User: What are the target and the starting binder?

Expert: The target is a MoaD/ThiS family protein from Arcanobacterium: MNIKIRYFASAAAAAGITEDTYALAENSTIATLIDAITTKHASLPNGSDLVRILGFSSFLLDGRHASSETIIPAGSVSIDVLPPFAGG

The binder is a 94-residue minibinder: DFRLKEALKKALEEFKGEFSEEELEYAKELIELFKKVAEEYLEGKFKSIYEAKEAIFNNAEDFFEKRNFEASEAMQSFFIRLFAIFTEFFKENQ

Structure prediction before any mutation:
């Protein structure tokens, strides 16, 4: 299944891109997606910052809040990565 | 537009018991931000829904930074709820 990721604010800055696509097995969770992102960015600039930011971020699955254990539905899916506000 | 406004107000009612009076005022201003951007998006002032959503996020960050206010966990959760409502409302129009 193909999953579209959209990064916002500090997550986009750390990722170096505003959106990306991941191919994952059916019944993958948000946690599986985070592992895939971590693996891809391990060798990329700012990857450790992205991984840290993902740990504090909220994930919206087609506009619905998802937990790390949420199963990603099949079909065309978009996931928004929303970091917490800076400054605290 | 009417349905978006009602959804945003309903979210505030769910969260208001978790807010101080200062936070309640900020929550109302966040709702106004979402409404303003929704109107601008419908007027064609953004090239994409992503640009509109990016504008919301940046203006909210600026709003809190200018007030030297550290958003509480409740306030951040509320913002995410509004962001989700906005996203879902415009999903079918994309």
């Amino acid at each position: 299944m193909n999953i579209k990721i959209r990064y916002f604010a500090s997550a986009a800055a750390a990722a170096g891109i505003t959106e990306d696509t991941y191919a994952l097995a059916e019944n993958s969770t948000i946690a599986t997606l985070i592992d895939a992102i971590t693996t891809k960015h391990a060798s990329l600039p700012n990857g450790s910052d992205l991984v840290r930011i993902l740990g504090f971020s909220s994930f919206l699955l087609d506009g619905r809040h998802a937990s790390s254990e949420t199963i990603i539905p099949a079909g065309s899916v978009s996931i928004d990565v929303l970091p917490p506000f800076a400054g605290g | 537009d009417f349905r978006l406004k009602e959804a945003l107000k309903k979210a505030l009612e769910e969260f208001k018991g978790e807010f101080s009076e200062e936070e309640l005022e900020y929550a109302k201003e966040l709702i106004e931000l979402f409404k303003k951007v929704a109107e601008e998006y419908l007027e064609g002032k953004f090239k994409s829904i992503y640009e509109a959503k990016e504008a919301i996020f940046n203006n909210a960050e600026d709003f809190f930074e200018k007030r030297n206010f550290e958003a509480s966990e409740a306030m951040q959760s509320f913002f995410i709820r509004l962001f989700a409502i906005f996203t879902e409302f415009f999903k079918e129009n994309q």

All structures and outcomes here are computed predictions, untested by experiment.

User: Where does the binder sit?

Expert: Its third helix (including positions 50 to 65) and fourth (including 76 to 91) cover the target's strand residues Phe8, Leu60 and Leu82, and Phe85 in its tail. The target's Arg6, Asp62 and Asp80 add charges.

User: How does binding change with leucine in place of the binder's Tyr50, Gln76 and Ile80, and lysine in place of Phe79?

Expert: Predicted binding erodes sharply, and the variant cannot be placed reliably. In the parent sequence, Tyr50 and Gln76 hydrogen-bond to the target's backbone, Ile80 meets target Ser58 and Leu82, and Phe79 meets target Phe85. Leucine cannot make those bonds and lysine adds charge beside a ring, but no single cause is isolated.

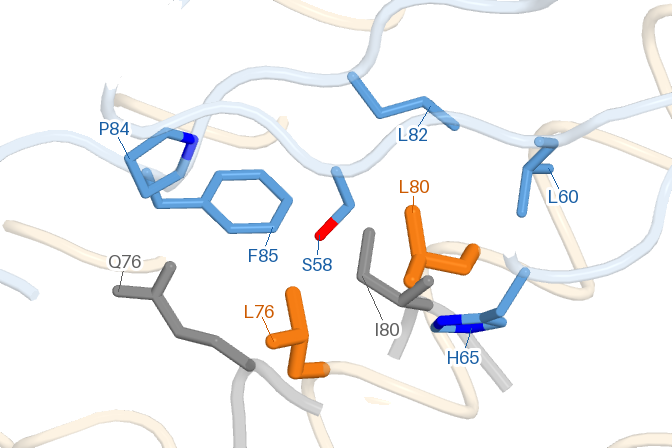
Leucine in place of Ile80 and Gln76 near target Leu82 and Phe85, with old side chains gray, new ones orange and target residues blue. Only one of the repeated predictions is pictured each time, with dashes for its possible hydrogen bonds; the text counts only contacts that most of the models share.

User: Rate leucine in place of Phe57 and Lys91, phenylalanine in place of Glu61, and aspartate in place of Phe79.

Expert: They are predicted to hurt badly, leaving no dependable binding geometry. Binder residues 57, 61 and 79 all flanked target Phe85, so that nonpolar enclosure may be disrupted.

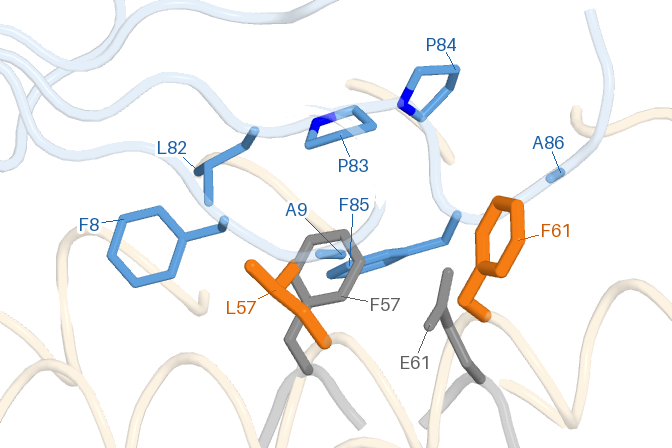
Leucine in place of Phe57 and phenylalanine in place of Glu61, near target Phe85.

User: Does aspartate in place of Ala60 reduce affinity?

Expert: Yes, predicted affinity falls. Alanine rests against target Phe85, while aspartate finds no lasting partner, and the binder's Glu61 also loses that ring. A carboxylate probably suits this nonpolar spot poorly.

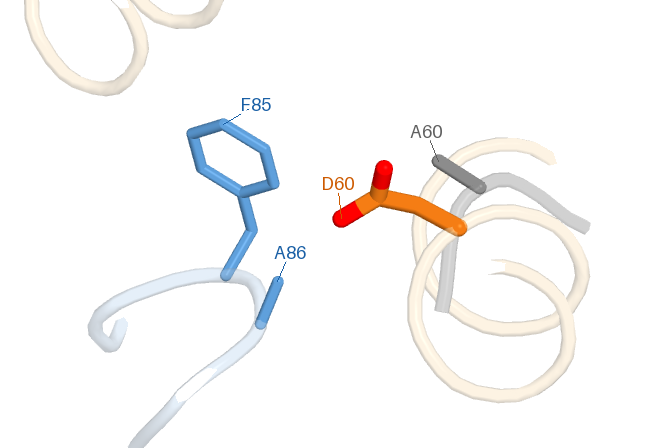
Aspartate in place of Ala60, near target Phe85 and Ala86.

User: Is binding diminished with glutamine in place of Glu61 and threonine in place of Gln76?

Expert: Yes, the model has it diminished. Gln61 gains a hydrogen bond to the backbone of target Phe85, but position 76 loses its own, along with contact to target Pro84. Threonine may be too short.

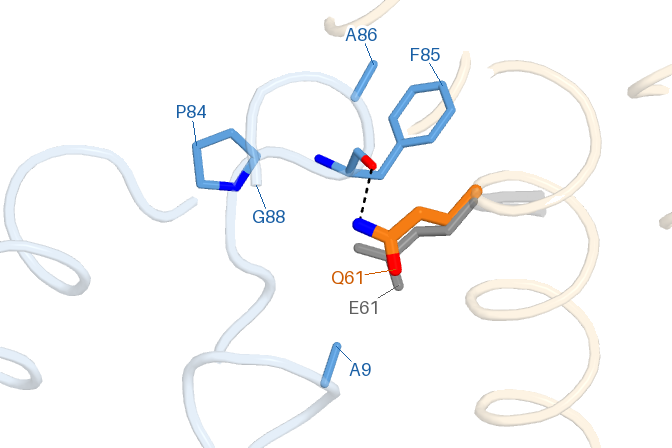
Glutamine in place of Glu61, near target Phe85 and Ala86.

User: Would leucine in place of Tyr50 and isoleucine in place of Phe83 bind weaker or stronger?

Expert: Much weaker, the model suggests, with no credible placement. Both original rings touched target Phe8, and the binder's Phe83 also reached target Leu60 and Leu82. Smaller side chains may leave that surface uncovered.

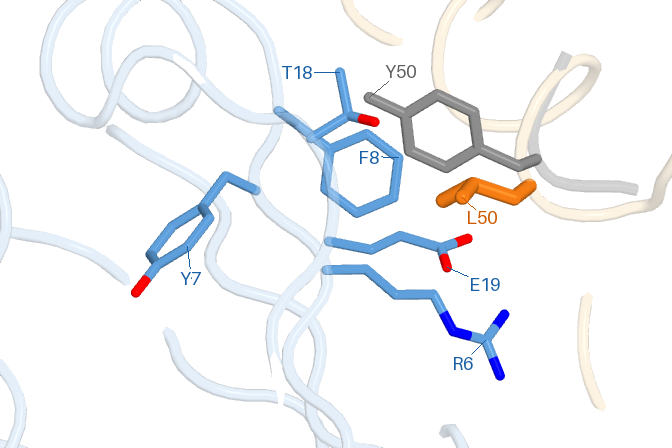
Leucine in place of Tyr50, near target Arg6 and Phe8.

User: What happens with proline in place of Ile49, leucine in place of Tyr50, alanine in place of Glu61, and lysine in place of Glu65?

Expert: Predicted binding stays about the same. Leu50 lacks tyrosine's backbone bond but still covers target Arg6 and Phe8, Ala61 still meets target Phe85, and the other two scarcely engage. Leucine's tolerance here points toward Ile83 as the previous variant's problem.

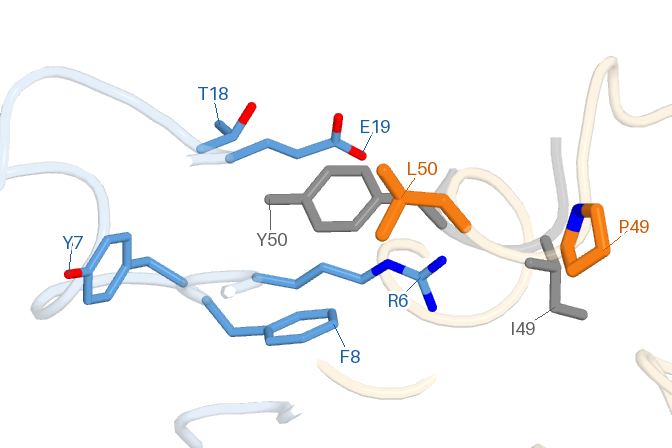
Leucine in place of Tyr50 and proline in place of Ile49, near target Arg6 and Phe8.

User: Does histidine in place of Tyr50 help or hurt?

Expert: It is neutral in the prediction. Histidine keeps contact with target Arg6 and trades the backbone bond at target Tyr7 for a hydrogen bond to target Glu19, perhaps an even exchange.

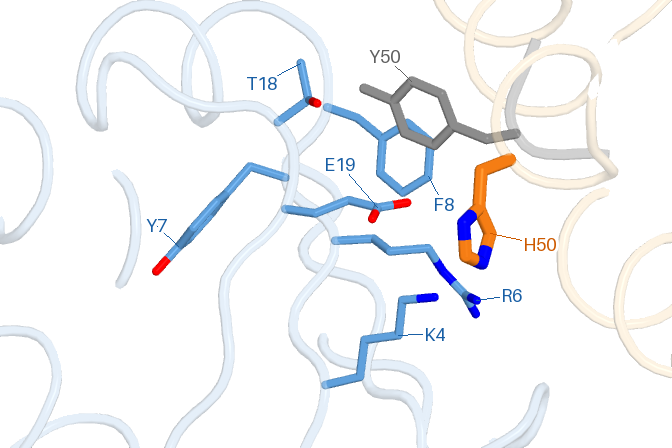
Histidine in place of Tyr50, near target Arg6 and Glu19.

User: Does affinity drop with histidine in place of Tyr50 plus glutamate in place of Phe57?

Expert: Yes, computed affinity drops steeply, and no reliable complex emerges. Histidine alone is neutral, which implicates glutamate. Phe57 lay against target Ala9, Leu82, Pro83 and Phe85, a nonpolar patch where burying charge is probably costly.

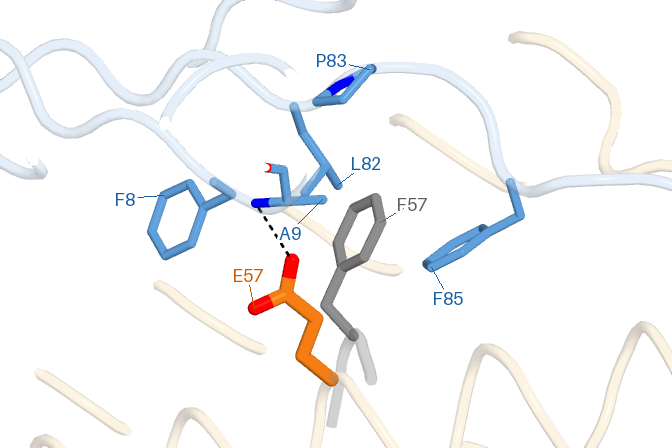
Glutamate in place of Phe57, near target Ala9, Leu82 and Phe85.

User: Is binding diminished with leucine in place of Lys53, lysine in place of Glu65, valine in place of Thr87, and arginine in place of Glu88?

Expert: No, predicted binding is greatly enhanced, and this becomes the parent sequence. Leu53 keeps contact with target Phe8, giving up a salt bridge to target Asp80 but removing a positive charge beside target Arg6. Val87 meets target Gly63 as threonine did, and Arg88 adds a hydrogen bond to that glycine's backbone. Lys65 has no stable contact. Relieved repulsion and the new bond may both contribute.

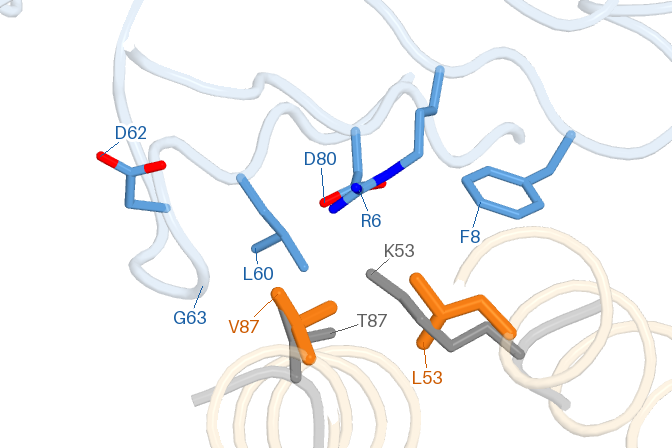
Valine in place of Thr87 and leucine in place of Lys53, near target Phe8 and Gly63.

User: Would leucine in place of Phe79 bind weaker or stronger?

Expert: Stronger, by prediction, and it is carried forward. Leucine still touches target Phe85, while the binder's Gln76 bonds to that residue's backbone and Glu61 gains contact with target Ala86. The smaller side chain may let the tail settle better.

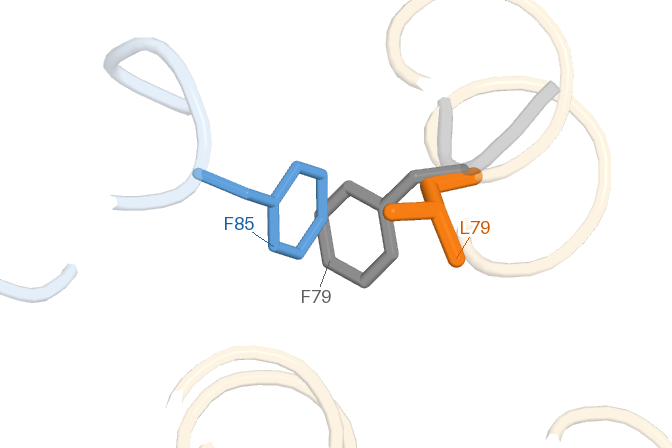
Leucine in place of Phe79, beside target Phe85.

User: How does binding respond to glutamine in place of Glu54, aspartate in place of Phe57 and Glu70, and phenylalanine in place of Leu79?

Expert: Modelled binding erodes. Asp57 only grazes the nonpolar patch that phenylalanine filled, and the binder's Glu61 loses its bond to target Ala86. Restoring Phe79 also reverses the last gain, while positions 54 and 70 remain marginal.

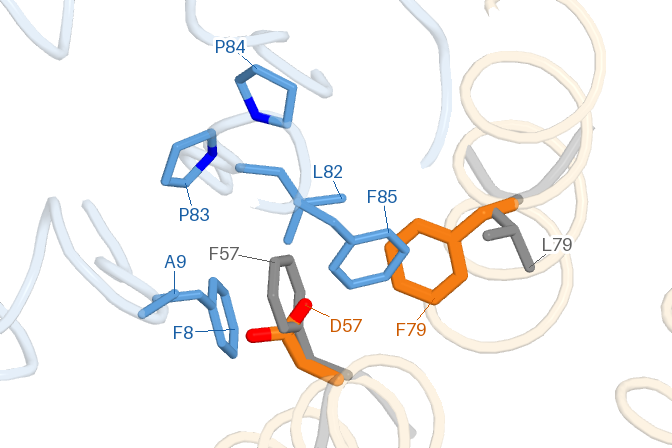
Aspartate in place of Phe57 and phenylalanine in place of Leu79, near target Leu82 and Phe85.

User: Rate glutamine in place of Glu70 and Arg88, threonine in place of Ala71, and valine in place of Gln76.

Expert: They hurt greatly in the model. Val76 and Gln88 lose hold of the target, including backbone bonds at its Phe85 and Gly63. Those losses probably outweigh the substitutions at 70 and 71, in a binder loop that hardly engages.

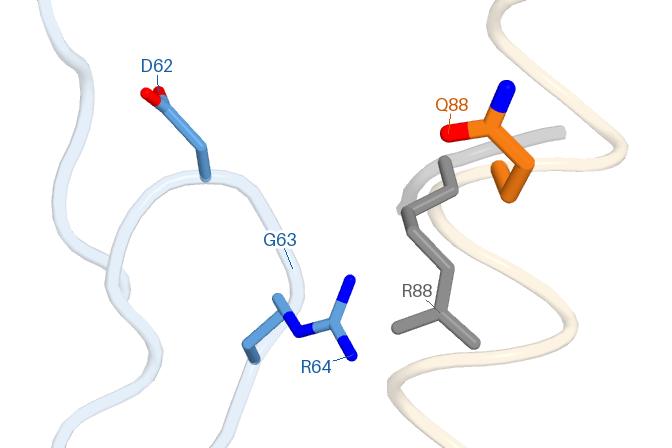
Glutamine in place of Arg88, near target Gly63 and Arg64.

User: Does alanine in place of Glu61, alone, reduce affinity?

Expert: Yes, predicted affinity decreases. Glutamate lies against target Phe85 and bonds to the backbone of target Ala86, which alanine merely brushes. The earlier neutral variant containing Ala61 came from a parent sequence without that bond, possibly explaining the difference.

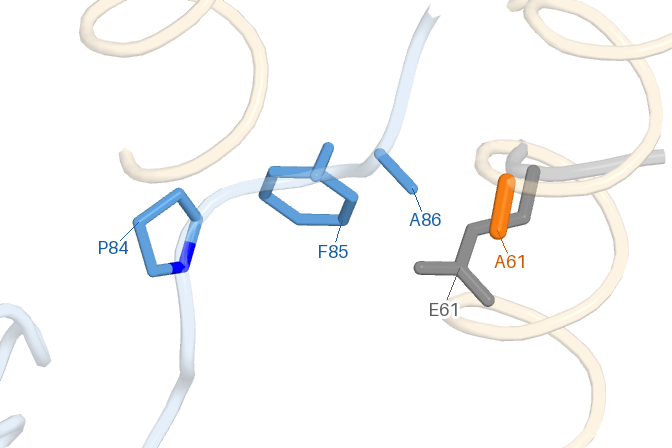
Alanine in place of Glu61, near target Phe85 and Ala86.

User: Is binding diminished with leucine in place of Tyr50 and Phe64, tyrosine in place of Glu70, and phenylalanine in place of Ala84?

Expert: Yes, severely in the prediction, which finds no trustworthy arrangement. Ala84 sat against target Leu60 and Gly63, where a ring may not fit, though the other substitutions could contribute.

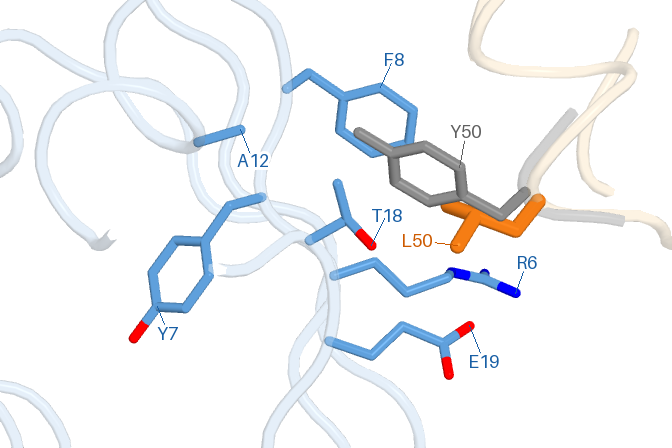
Leucine in place of Tyr50, near target Phe8 and Thr18.

User: Would leucine in place of Tyr50 with valine in place of Ile80 bind weaker or stronger?

Expert: Stronger, the model expects, making this the parent sequence. Leu50 covers target Arg6, Phe8 and Glu19. Val80 meets target Leu82 as well as Ser58, whereas isoleucine reached only the serine in the outgoing parent sequence. Smaller side chains may seat the helices better, but neither earns the credit alone.

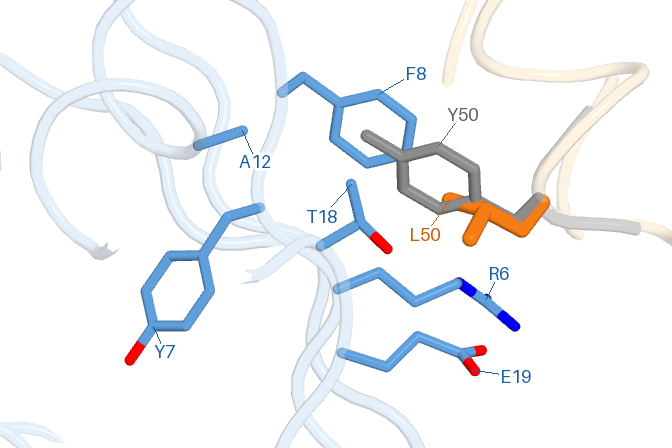
Leucine in place of Tyr50, near target Arg6, Phe8 and Glu19.

User: What do phenylalanine in place of Leu50 and lysine in place of Ala60 do to binding?

Expert: They erode it heavily in the prediction. Phe50 still covers target Arg6 and Phe8. Lys60 bonds to the backbone of target Phe85, but the binder's Glu61 loses its grip on target Phe85 and Ala86, so lysine may be crowding it out.

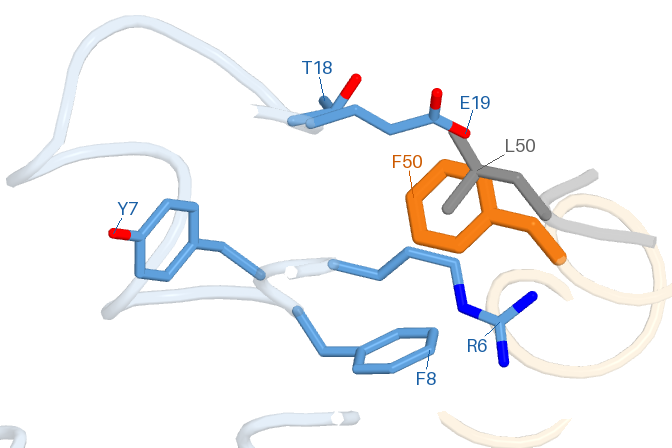
Phenylalanine in place of Leu50, near target Arg6, Phe8 and Thr18.

User: Rate proline in place of Leu50 and tyrosine in place of Phe83.

Expert: They are predicted to hurt badly. Pro50 retains only target Arg6 and could distort its helix. Tyr83 keeps phenylalanine's partners, so the contacts reveal no penalty from its hydroxyl. The binder's Glu61 again loses its backbone bond.

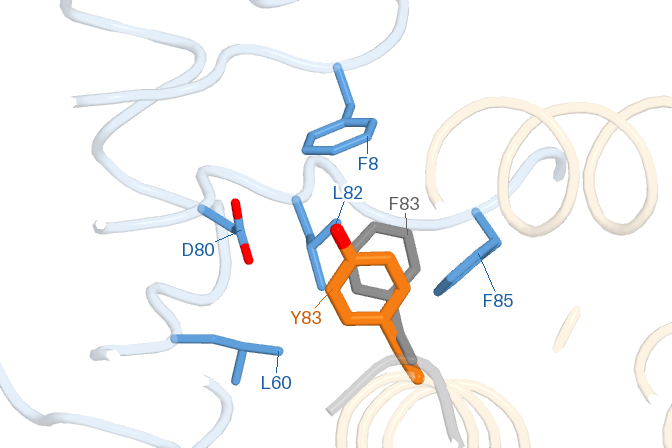
Tyrosine in place of Phe83, near target Phe8, Leu60 and Leu82.

User: Does affinity decrease with alanine in place of Leu50, lysine in place of Glu54, arginine in place of Glu61, and leucine in place of Phe69?

Expert: Yes, computed affinity decreases. Positions 50 and 54 both loosen from target Phe8, and Arg61 lacks the bond to target Ala86, plausibly weakening both patches. Position 69 stays peripheral.

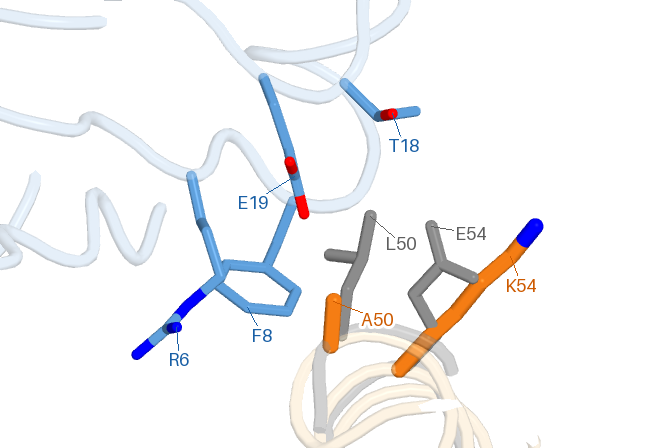
Alanine in place of Leu50 and lysine in place of Glu54, near target Arg6 and Phe8.

User: Is binding diminished with arginine in place of Leu50, methionine in place of Leu53, valine in place of Phe69, and leucine in place of Phe83?

Expert: Yes, predicted binding is diminished. Arg50 bonds to the backbone of target Tyr7, Met53 keeps target Phe8, and Val69 hardly engages. Leu83, however, loses target Phe8, Leu60 and Asp80, a plausible cause.

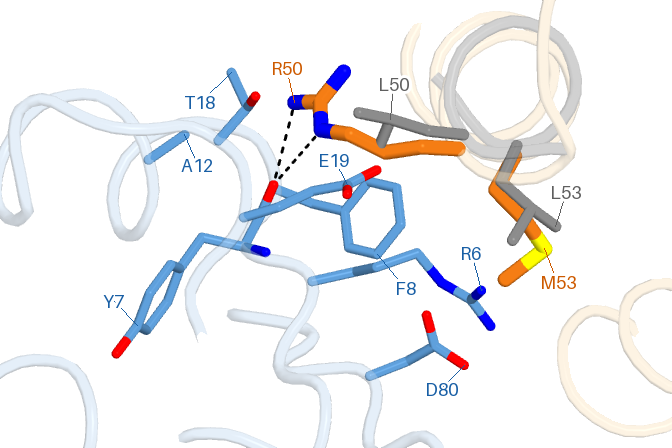
Arginine in place of Leu50 and methionine in place of Leu53, near target Arg6 and Phe8.

User: Which design is best overall?

Expert: The one with Leu50, Leu53, Lys65, Leu79, Val80, Val87 and Arg88, confidently modelled and predicted to bind far better than the start: DFRLKEALKKALEEFKGEFSEEELEYAKELIELFKKVAEEYLEGKFKSILEALEAIFNNAEDFFKKRNFEASEAMQSFLVRLFAIFVRFFKENQ

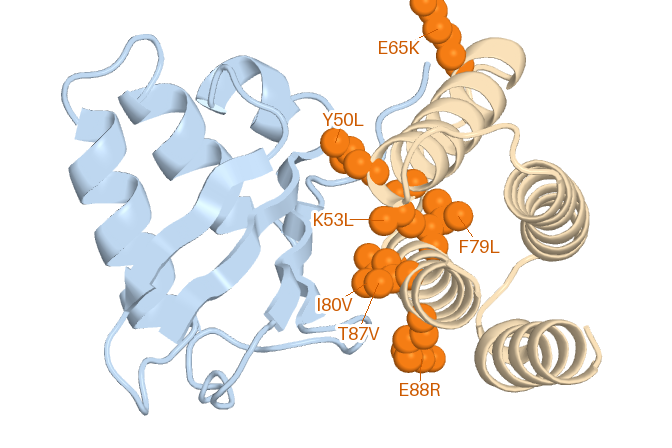
The final complex, with the target pale blue, the binder pale orange and side chains differing from the start as orange spheres.

User: What does this target want from a binder?

Expert: The predictions favor phenylalanine at binder positions 57 and 83, covering the nonpolar surface around target Phe8 and Leu82, with Leu53 alongside. Near target Phe85 they favor small Ala60, and leucine over phenylalanine at 79. Compact Val80 and Ala84 accompany the best design, and position 50 accepts leucine, tyrosine or histidine.

They also favor polar side chains long enough to bond with the target's backbone: Glu61 to Ala86, Gln76 to Phe85 and Arg88 to Gly63.

They disfavor charge at 57 or 60 and shortening Glu61. On evidence from combined substitutions only, they also disfavor replacing Phe83 or Gln76, charge at 79 and bulk at 84.